# Reshaping a minibinder against homoarginine-6-hydroxylase

Our target is homoarginine-6-hydroxylase 2-ODD-C23.2 from Arabidopsis thaliana: MVIYHRKVVFTYVRAKRFYHFLNIEMVTDFKSLLPVIDISPLLAKCDDFDMAEDAGVVEVVGKLDRACRDVGFFYVIGHGISDDLINKVKEMTHQFFELPYEEKLKIKITPTAGYRGYQRIGVNFTSGKQDMHEAIDCYREFKQGKHGDIGKVLEGPNQWPGNPQEYKDLMEKYIKLCTDLSRNILRGISLALGGSPYEFEGKMLRDPFWVMRIIGYPGVNQENVIGCGAHTDYGLLTLINQDDDKTALQVKNVDGDWIPAIPIPGSFICNIGDMLTILSNGVYQSTLHKVINNSPKYRVCVAFFYETNFEAEVEPLDIFKEKHPRKETSQVAKRVVYGQHLINKVLTTFANLVENS

We start from this 88-residue minibinder: SEELIKQAEWLLLEVKYLIFEARMLMRQGDLEEARRLLQEATELINKAQEIVDRALKLNPDSEEAKRLLEEVKKLIDRLEQLLEEIKN

Computed backbone of the complex, before any changes:
């Protein structure tokens, strides 16, 4: 049996094809690359009670654990969302942002619109610095009164572009697929932390809120223009669908170096957020990232944020406190409710938007 | 309708969690506690089946309710299998 010889040959060939597929022919330091994870074995079994024992799932779970312990960012392939849909989301977003300014203003963000809608270039700030982007803010819709006085601020429908005409239907389909994908990835992450598959689907997590930011970065003629300042994401998991032909996203690795997130066609970039850091009892750390624009080309990024339930009071899960004990430093005074934080952020962002208009 | 489907989905999720815990207990040799969890899961799946049946009466063409009915059947078969394994 010549398994040893054939294994060595196949491994070498796969590695060369993998780097060529990624257009990373010059890579000599793997610390400067984000992991690429084929999650198709996870997705094939994620609804099965025996998923934790499947060899393919175990392999994906190991890759997720390493990625989340290290950089907290990774590419997702084998996710089952068609290239056609991923590209149409970006194409229709390009079409909307190309419209005359007066047309885009028809869906402008207002308090009456539940703080949903279009934001023009130059009105957003991160850490006191101007972000050179325009955006559409969308949130999960919910029935009037469902989230009490705090949630009243975000009541009402999203403001979808009427041009292109199919935009709303496309994006609602996309959001459903991203929600399902995020849930299934989180089942893998739950296993990676040593829990059941369902630890992120408990009472305060199983009816997740979501946020979508549809972002346009205008082309620039100078270097190092801030498209979005350095930040961490607040929720559990982010799926990023971005244009394939420019690298602008940078991620801070564990050594404190900023590394580029080179676009991979047909993939999502996936990262963990602050709520996952808390829920995991600090085992996985949310990651600083920023957008630095050096390109004369317009660039679109559609970011889907998978969050907790709106009402969630977020604290470390008991199972992860037991499996990954820390010294007694947990915050017992639970004043941070996800919905309160979100509303505070929404109101602060809008006040700054009005002030800088 | 959509409320019934959501309720059934949450019950099925709880059933899956109980099955996972029971299997862990079976590997540890705590068969009495595992049986109790599987019996609780059986009660919840029967409730979920009733809810899915009501959803199908309201909308017989619901693909979501049809999918949930198939999942209910699979979970019932799995619960029966695990309860039989405990006897052996």
């Amino acid at each position: 049996m010549v398994i040893y010889h054939r294994k060595v040959v196949f491994t070498y060939v796969r590695a060369k094809r993998f780097y060529h597929f990624l257009n990373i022919e010059m890579v000599t330091d793997f610390k400067s690359l984000l992991p690429v994870i084929d999650i198709s074995p996870l997705l094939a079994k994620c609804d099965d009670f025996d998923m934790a024992e499947d060899a393919g799932v175990v392999e994906v779970v190991g890759k997720l654990d390493r990625a989340c312990r290290d950089v907290g960012f990774f590419y997702v392939i084998g996710h089952g969302i068609s290239d056609d849909l991923i590209n149409k989301v970006k194409e229709m977003t390009h079409q909307f942002f190309e419209l005359p300014y007066e047309e885009k203003l028809k869906i402008k963000i207002t308090p009456t619109a539940g703080y949903r809608g279009y934001q023009r270039i130059g009105v957003n700030f991160t850490s006191g610095k101007q972000d050179m982007h325009e955006a559409i803010d969308c949130y999960r819709e919910f029935k009037q009164g469902k989230h009490g006085d705090i949630g009243k601020v975000l009541e009402g429908p999203n403001q979808w572009p009427g041009n292109p005409q199919e935009y709303k239907d496309l994006m609602e389909k996309y959001i459903k697929l991203c929600t399902d994908l995020s849930r299934n990835i989180l089942r893998g992450i739950s296993l990676a932390l040593g829990g059941s598959p369902y630890e992120f689907e408990g009472k305060m997590l199983r009816d997740p809120f979501w946020v979508m930011r549809i972002i346009g970065y205008p082309g620039v003629n100078q270097e190092n223009v801030i498209g979005c300042g350095a930040h961490t994401d607040y929720g559990l998991l982010t799926l990023i669908n971005q244009d394939d032909d420019k690298t602008a996203l940078q991620v801070k690795n564990v050594d404190g170096d900023w590394i580029p997130a080179i676009p991979i066609p047909g993939s999502f970039i996936c990262n963990i957020g602050d709520m996952l850091t808390i829920l995991s009892n600090g085992v996985y750390q949310s990651t600083l990232h920023k957008v630095i624009n050096n390109s004369p080309k317009y660039r679109v990024c559609v970011a889907f944020f998978y969050e907790t339930n709106f009402e969630a009071e977020v604290e470390p899960l008991d199972i992860f406190k037991e499996k990954h004990p820390r010294k007694e430093t947990s915050q017992v005074a639970k004043r941070v409710v996800y919905g309160q934080h979100l509303i505070n952020k929404v109101l602060t962002t809008f006040a700054n938007l009005v002030e800088n208009s | 309708s959509e409320e019934l489907i959501k309720q059934a989905e949450w019950l099925l999720l709880e059933v899956k969690y109980l099955i996972f815990e029971a299997r862990m207990l079976m590997r540890q040799g705590d068969l009495e506690e595992a049986r109790r969890l599987l019996q609780e899961a059986t009660e919840l799946i029967n409730k979920a089946q009733e809810i899915v049946d009501r959803a199908l009466k309201l909308n017989p063409d619901s693909e979501e309710a049809k999918r949930l009915l198939e999942e209910v059947k699979k979970l019932i078969d799995r619960l029966e299998q695990l309860l039989e394994e405990i006897k052996n």

The site is mostly loops. The binder's first helix lies along target Ser196, Pro197, Tyr198, Glu201, Arg206 and Asp207 and reaches Glu53, while its third helix meets target Phe49. Every structure and outcome here is a computed view of the interface, not a laboratory measurement. We compare each design with the parent sequence, the best so far.

## R27E and R67Y

Binder Arg27 forms a salt bridge with target Glu53, while binder Arg67 has no lasting contact. The predicted consequence of mutating both is slightly impaired binding. Glu27 now faces another negative charge, a plausible cost, though Tyr67 could contribute without touching the target.

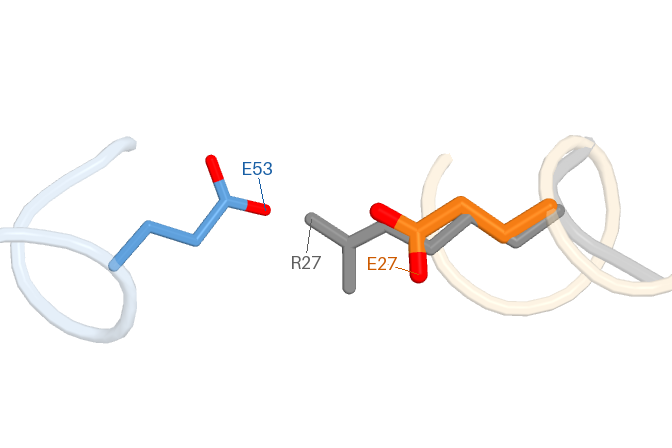
R27E beside target Glu53, with the old side chain gray, the new one orange and the target blue. In every panel, a dashed line is a polar contact in that particular model; the description keeps to bonds found in a majority of the models.

## F20L and R27E

Binder Phe20 rests against target Ser196 and Pro197, and binder Arg27 pairs with Glu53. Applied to the parent sequence, these mutations strongly disfavor predicted binding. No reliable placement emerges, so we cannot inspect contacts. Since R27E is tolerated better elsewhere, losing the aromatic ring is the likelier cause.

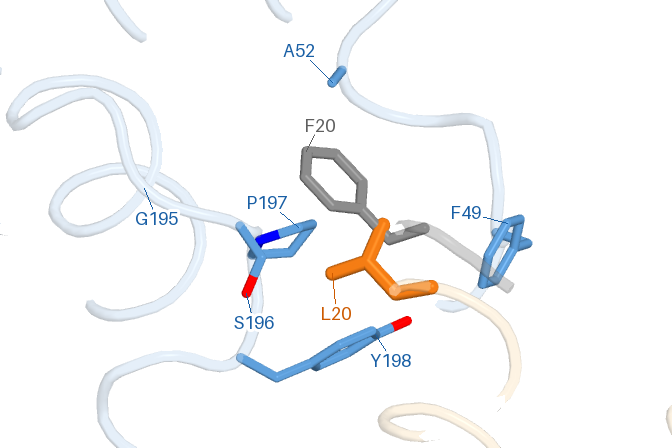
F20L among target Phe49, Ala52, Ser196, Pro197 and Tyr198.

## I19F and R27E

Now R27E accompanies a mutation of binder Ile19, which grazes target Phe49. Modelled binding is about on par with the parent sequence, which we keep. The new ring finds no stable partner, and Glu27 again faces target Glu53, suggesting that the lost salt bridge is dispensable.

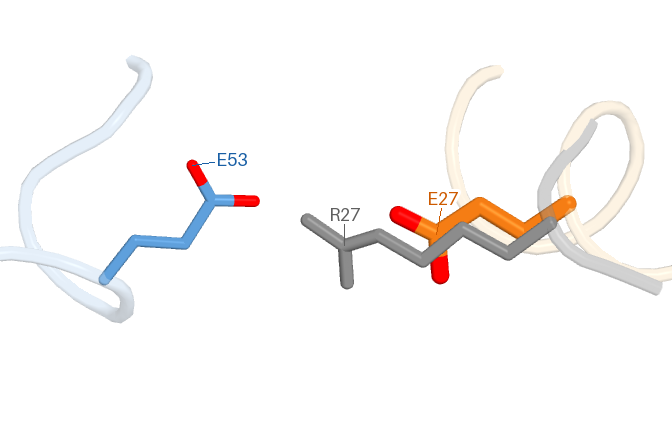
R27E near target Glu53.

## K6R and R27E

Binder Lys6 brushes target Asp207. We mutate it alongside Arg27, and the prediction is impaired binding. Arg6 sits near target Arg140 and Lys146, so repulsion between positive charges may add to the mismatch at binder Glu27.

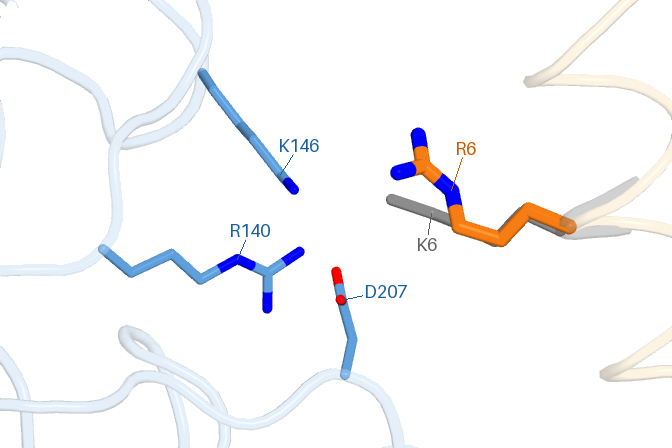
K6R near target Arg140, Lys146 and Asp207.

## K16R and R27E

Binder Lys16 lies against target Tyr198, near the positive Arg187. Together with R27E, its mutation to arginine favors predicted binding, and both enter the parent sequence.

Arg16 hydrogen-bonds to the backbone of target Asp47 and touches Phe49 and Tyr198. Binder Lys74 also reaches Phe49. Arginine's longer reach probably helps by engaging both loops.

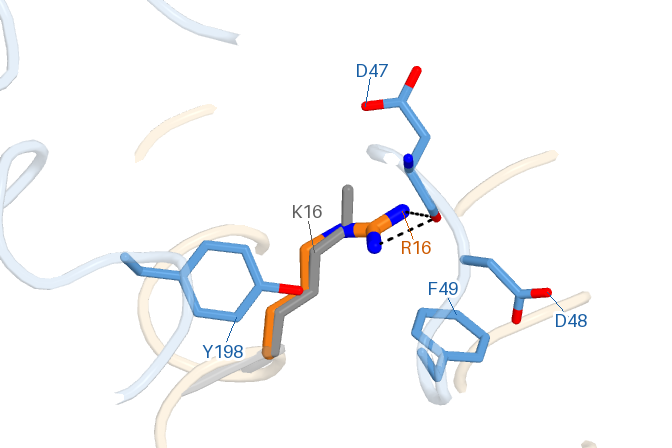
K16R with target Asp47, Asp48, Phe49 and Tyr198.

## R16K and I19M

Binder Arg16 spans those loops, while Ile19 has no consistent contact. With both mutated, expected affinity is about unchanged, and the parent sequence stays.

Lys16 loses the backbone bond, and binder Lys74 and Leu75 leave target Phe49. However, binder Met19, Arg23 and Leu82 meet that ring, and binder Lys6 pairs with target Asp207. Gains and losses may cancel.

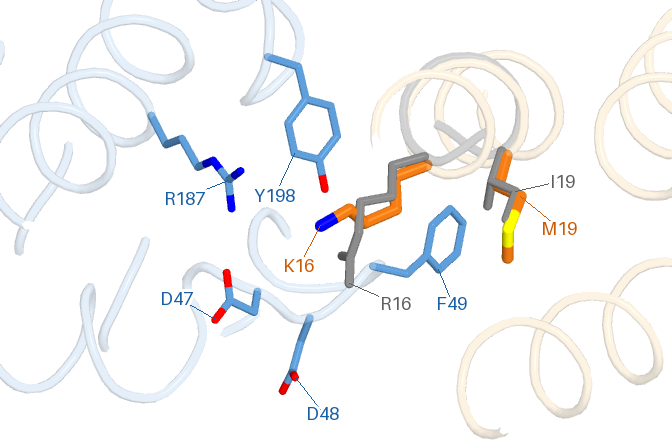
R16K and I19M near target Asp47, Phe49, Arg187 and Tyr198.

## R16K and R67E

We again mutate the loop-spanning Arg16, now with binder Arg67, which has no target partner. What follows is a large predicted impairment.

Lys16 retains only target Tyr198. On the binder's third helix, Lys74 loses target Phe49 and Arg78 loses a salt bridge to target Asp50. The charge reversal may disturb this helix indirectly, but we cannot separate the two mutations.

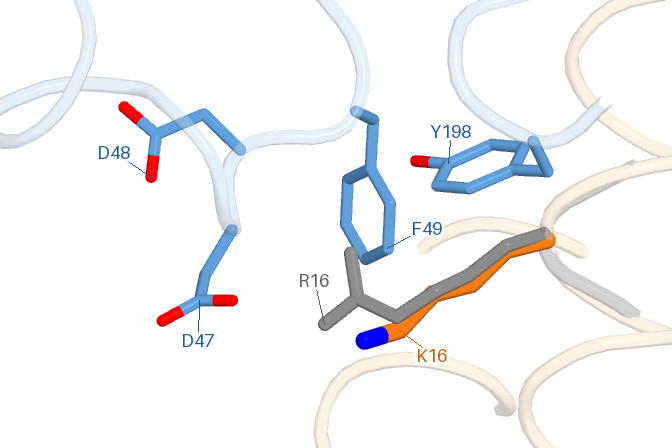
R16K beside target Asp47, Asp48, Phe49 and Tyr198.

## E14D, R16K and L75A

Binder Glu14 has no regular contact, while binder Arg16 and Leu75 both touch target Phe49. These three mutations strongly favor modelled binding and give us a new parent sequence.

Asp14 forms a salt bridge with target Arg206. Ala75 still touches target Phe49, as do binder Lys16 and Ile19, and binder Arg23 hydrogen-bonds to its backbone. The small alanine may let the ring settle between the helices, although no mutation is isolated here.

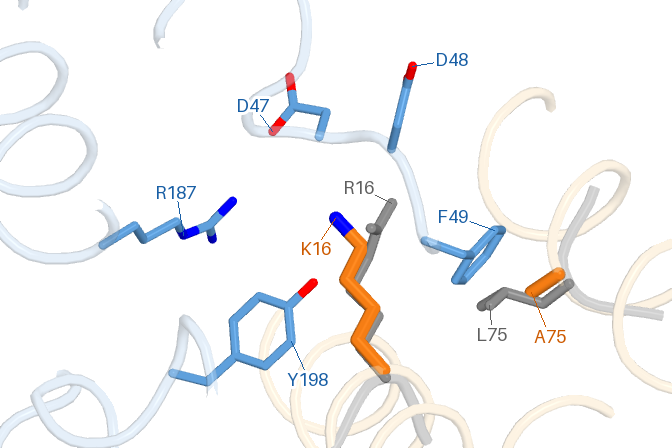
R16K and L75A with target Asp47, Phe49, Arg187 and Tyr198.

## D14E, E21Q and A75L

Binder Asp14 pairs with target Arg206, binder Ala75 meets target Phe49, and binder Glu21 is unengaged. This design is predicted to bind far more loosely than the parent sequence.

The salt bridge disappears, Gln21 finds no partner, and Leu75 only skims Phe49. Binder Lys16, Ile19 and Arg23 lose their hold on that residue too, as though the bulkier leucine props the surfaces apart.

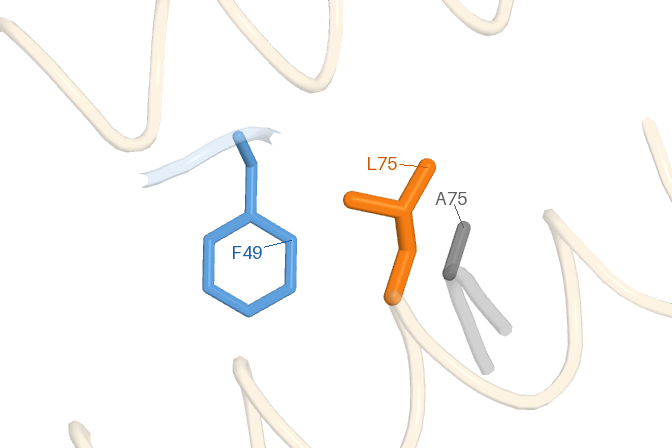
A75L beside target Phe49.

## E9W, D14E and A75L

We make the same mutations facing target Arg206 and Phe49, and also replace binder Glu9, which lacks a stable contact. The computed result is severely impaired binding.

Trp9 merely brushes target Arg183 and Arg187. Glu14 keeps the salt bridge this time, yet Leu75 again hardly meets Phe49. Binder Lys16 and Arg23 lose that residue, and Arg23 also loses target Asp50. This points toward bulk at position 75 as the shared problem.

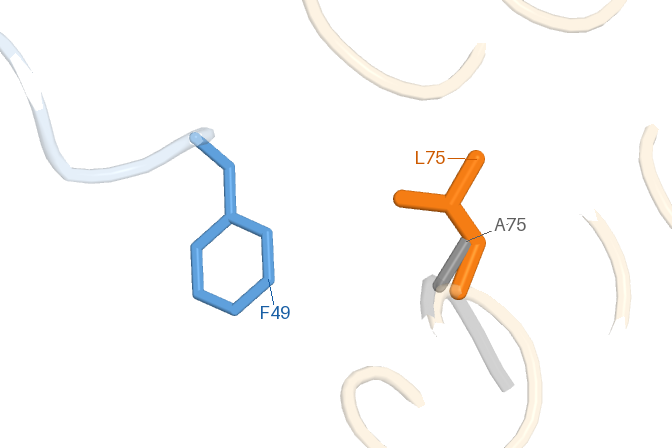
A75L and target Phe49.

## L13I and E21Y

Binder Leu13 touches target Tyr198, Glu201 and Arg206, while binder Glu21 remains unengaged. The mutations slightly favor predicted binding, so we carry both forward.

Ile13 keeps Tyr198 and Glu201. Tyr21 lies against target Ser196 and Ile319, hydrogen-bonding to Glu199 and the Ser196 backbone. Binder Lys16 gains a backbone bond to target Asp47, while binder Arg23 loses its bond to Phe49. Tyrosine's ring and hydroxyl could explain the gain, but so could a changed fit around isoleucine.

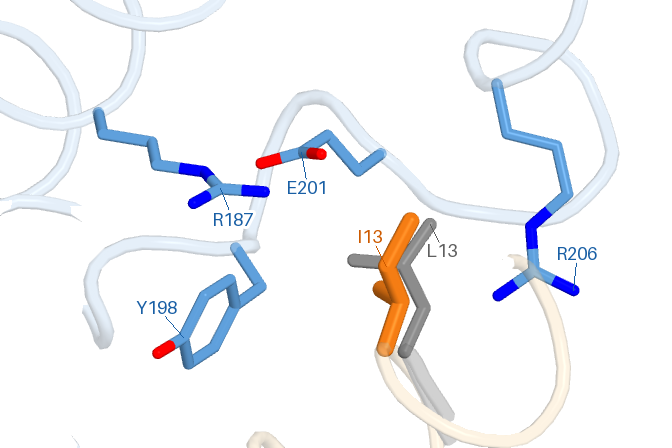
L13I among target Arg187, Tyr198, Glu201 and Arg206.

## E9D, E27R and Q81R

Binder Glu27 sits near target Glu53, while binder Glu9 and Gln81 have no lasting contacts. Expected binding is about level, and we keep the parent sequence. Asp9 and Arg81 stay unengaged, and Arg27 only grazes Glu53, which may be why removing the charge mismatch achieves little.

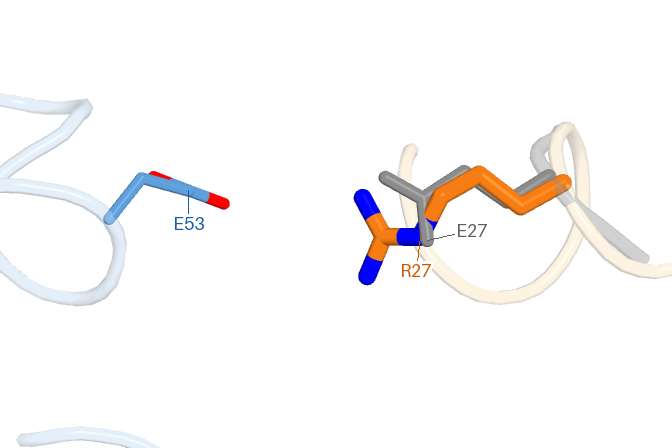
E27R near target Glu53.

## E9D and V15I

Neither Glu9 nor Val15 of the binder consistently touches the target. Mutating them has no net predicted effect, and neither mutation is kept. Both replacements are conservative and remain outside the interface, which probably explains it.

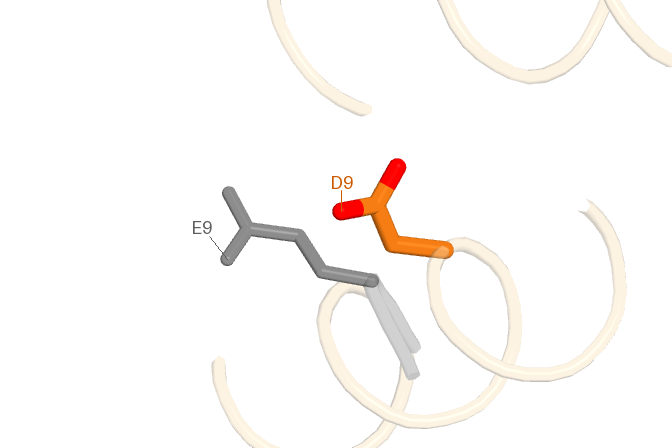
E9D, with no target residue close enough to draw.

## Y21I

Binder Tyr21 engages target Ser196, Glu199 and Ile319. Applied to the parent sequence, Y21I is roughly neutral for modelled binding, and tyrosine stays.

Ile21 loses those contacts. Meanwhile, binder Tyr17 shifts from target Tyr198 to Ser196, and binder Arg23 regains the target's Phe49 backbone. Either these adjustments compensate, or tyrosine's hydrogen bonds contribute little.

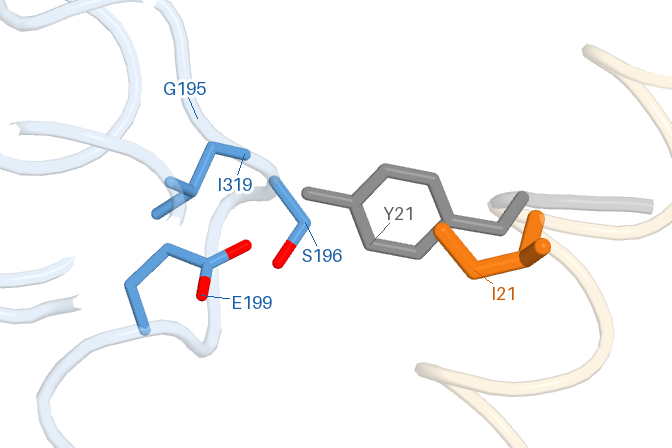
Y21I with target Gly195, Ser196, Glu199 and Ile319.

## E9D, I13L and F20W

Binder Phe20 covers target Gly195 through Pro197, binder Ile13 meets target Tyr198 and Glu201, and binder Glu9 is free. This design is predicted to bind slightly more loosely, so we set it aside.

Asp9 stays free, Leu13 regains target Arg206, and Trp20 reaches target Ala52 and Leu191. But binder Lys16 loses target Asp47, and binder Tyr17 loses target Tyr198. The larger ring may shift the helix, though it is not tested alone.

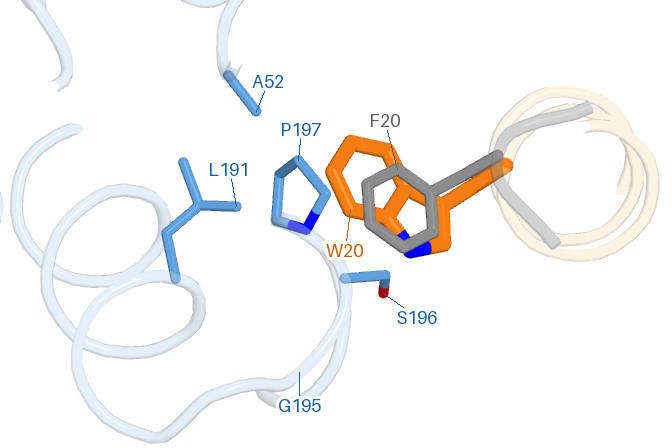
F20W among target Ala52, Leu191, Gly195, Ser196 and Pro197.

## What this target wants

The best design carries L13I, E14D, E21Y, R27E and L75A. Its interface is confidently modelled, and its predicted binding is far better than at the start.

Here is its sequence: SEELIKQAEWLLIDVKYLIFYARMLMEQGDLEEARRLLQEATELINKAQEIVDRALKLNPDSEEAKRLLEEVKKAIDRLEQLLEEIKN

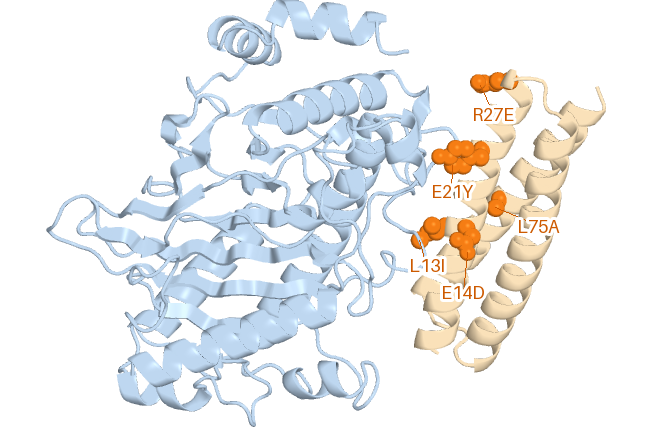
The final complex, with the target pale blue, the binder pale orange and mutated side chains as orange spheres.

The predictions favor a binder that makes room for target Phe49, with a small alanine at binder position 75 and Lys16, Ile19 and Arg78 around the ring. Position 16 accommodates lysine or arginine, depending on the accompanying mutations.

They also favor keeping the first helix's hydrophobic face: binder Phe20 over target Gly195 through Pro197, binder Ile13 and Tyr17 against target Tyr198, and binder Trp10 against target Arg206 and Asp207. Around this face, binder Asp14 pairs with target Arg206, and binder Arg23 and Arg78 with target Asp50. Positions 10, 17, 23 and 78 are never mutated, so their importance rests on contacts alone. Positions 21 and 27 appear tolerant.

The predictions argue against leucine at binder positions 75 or 20, arginine at 6, glutamate at 67 and, more weakly, tryptophan at 20. Each of these warnings comes from mutations made in combination.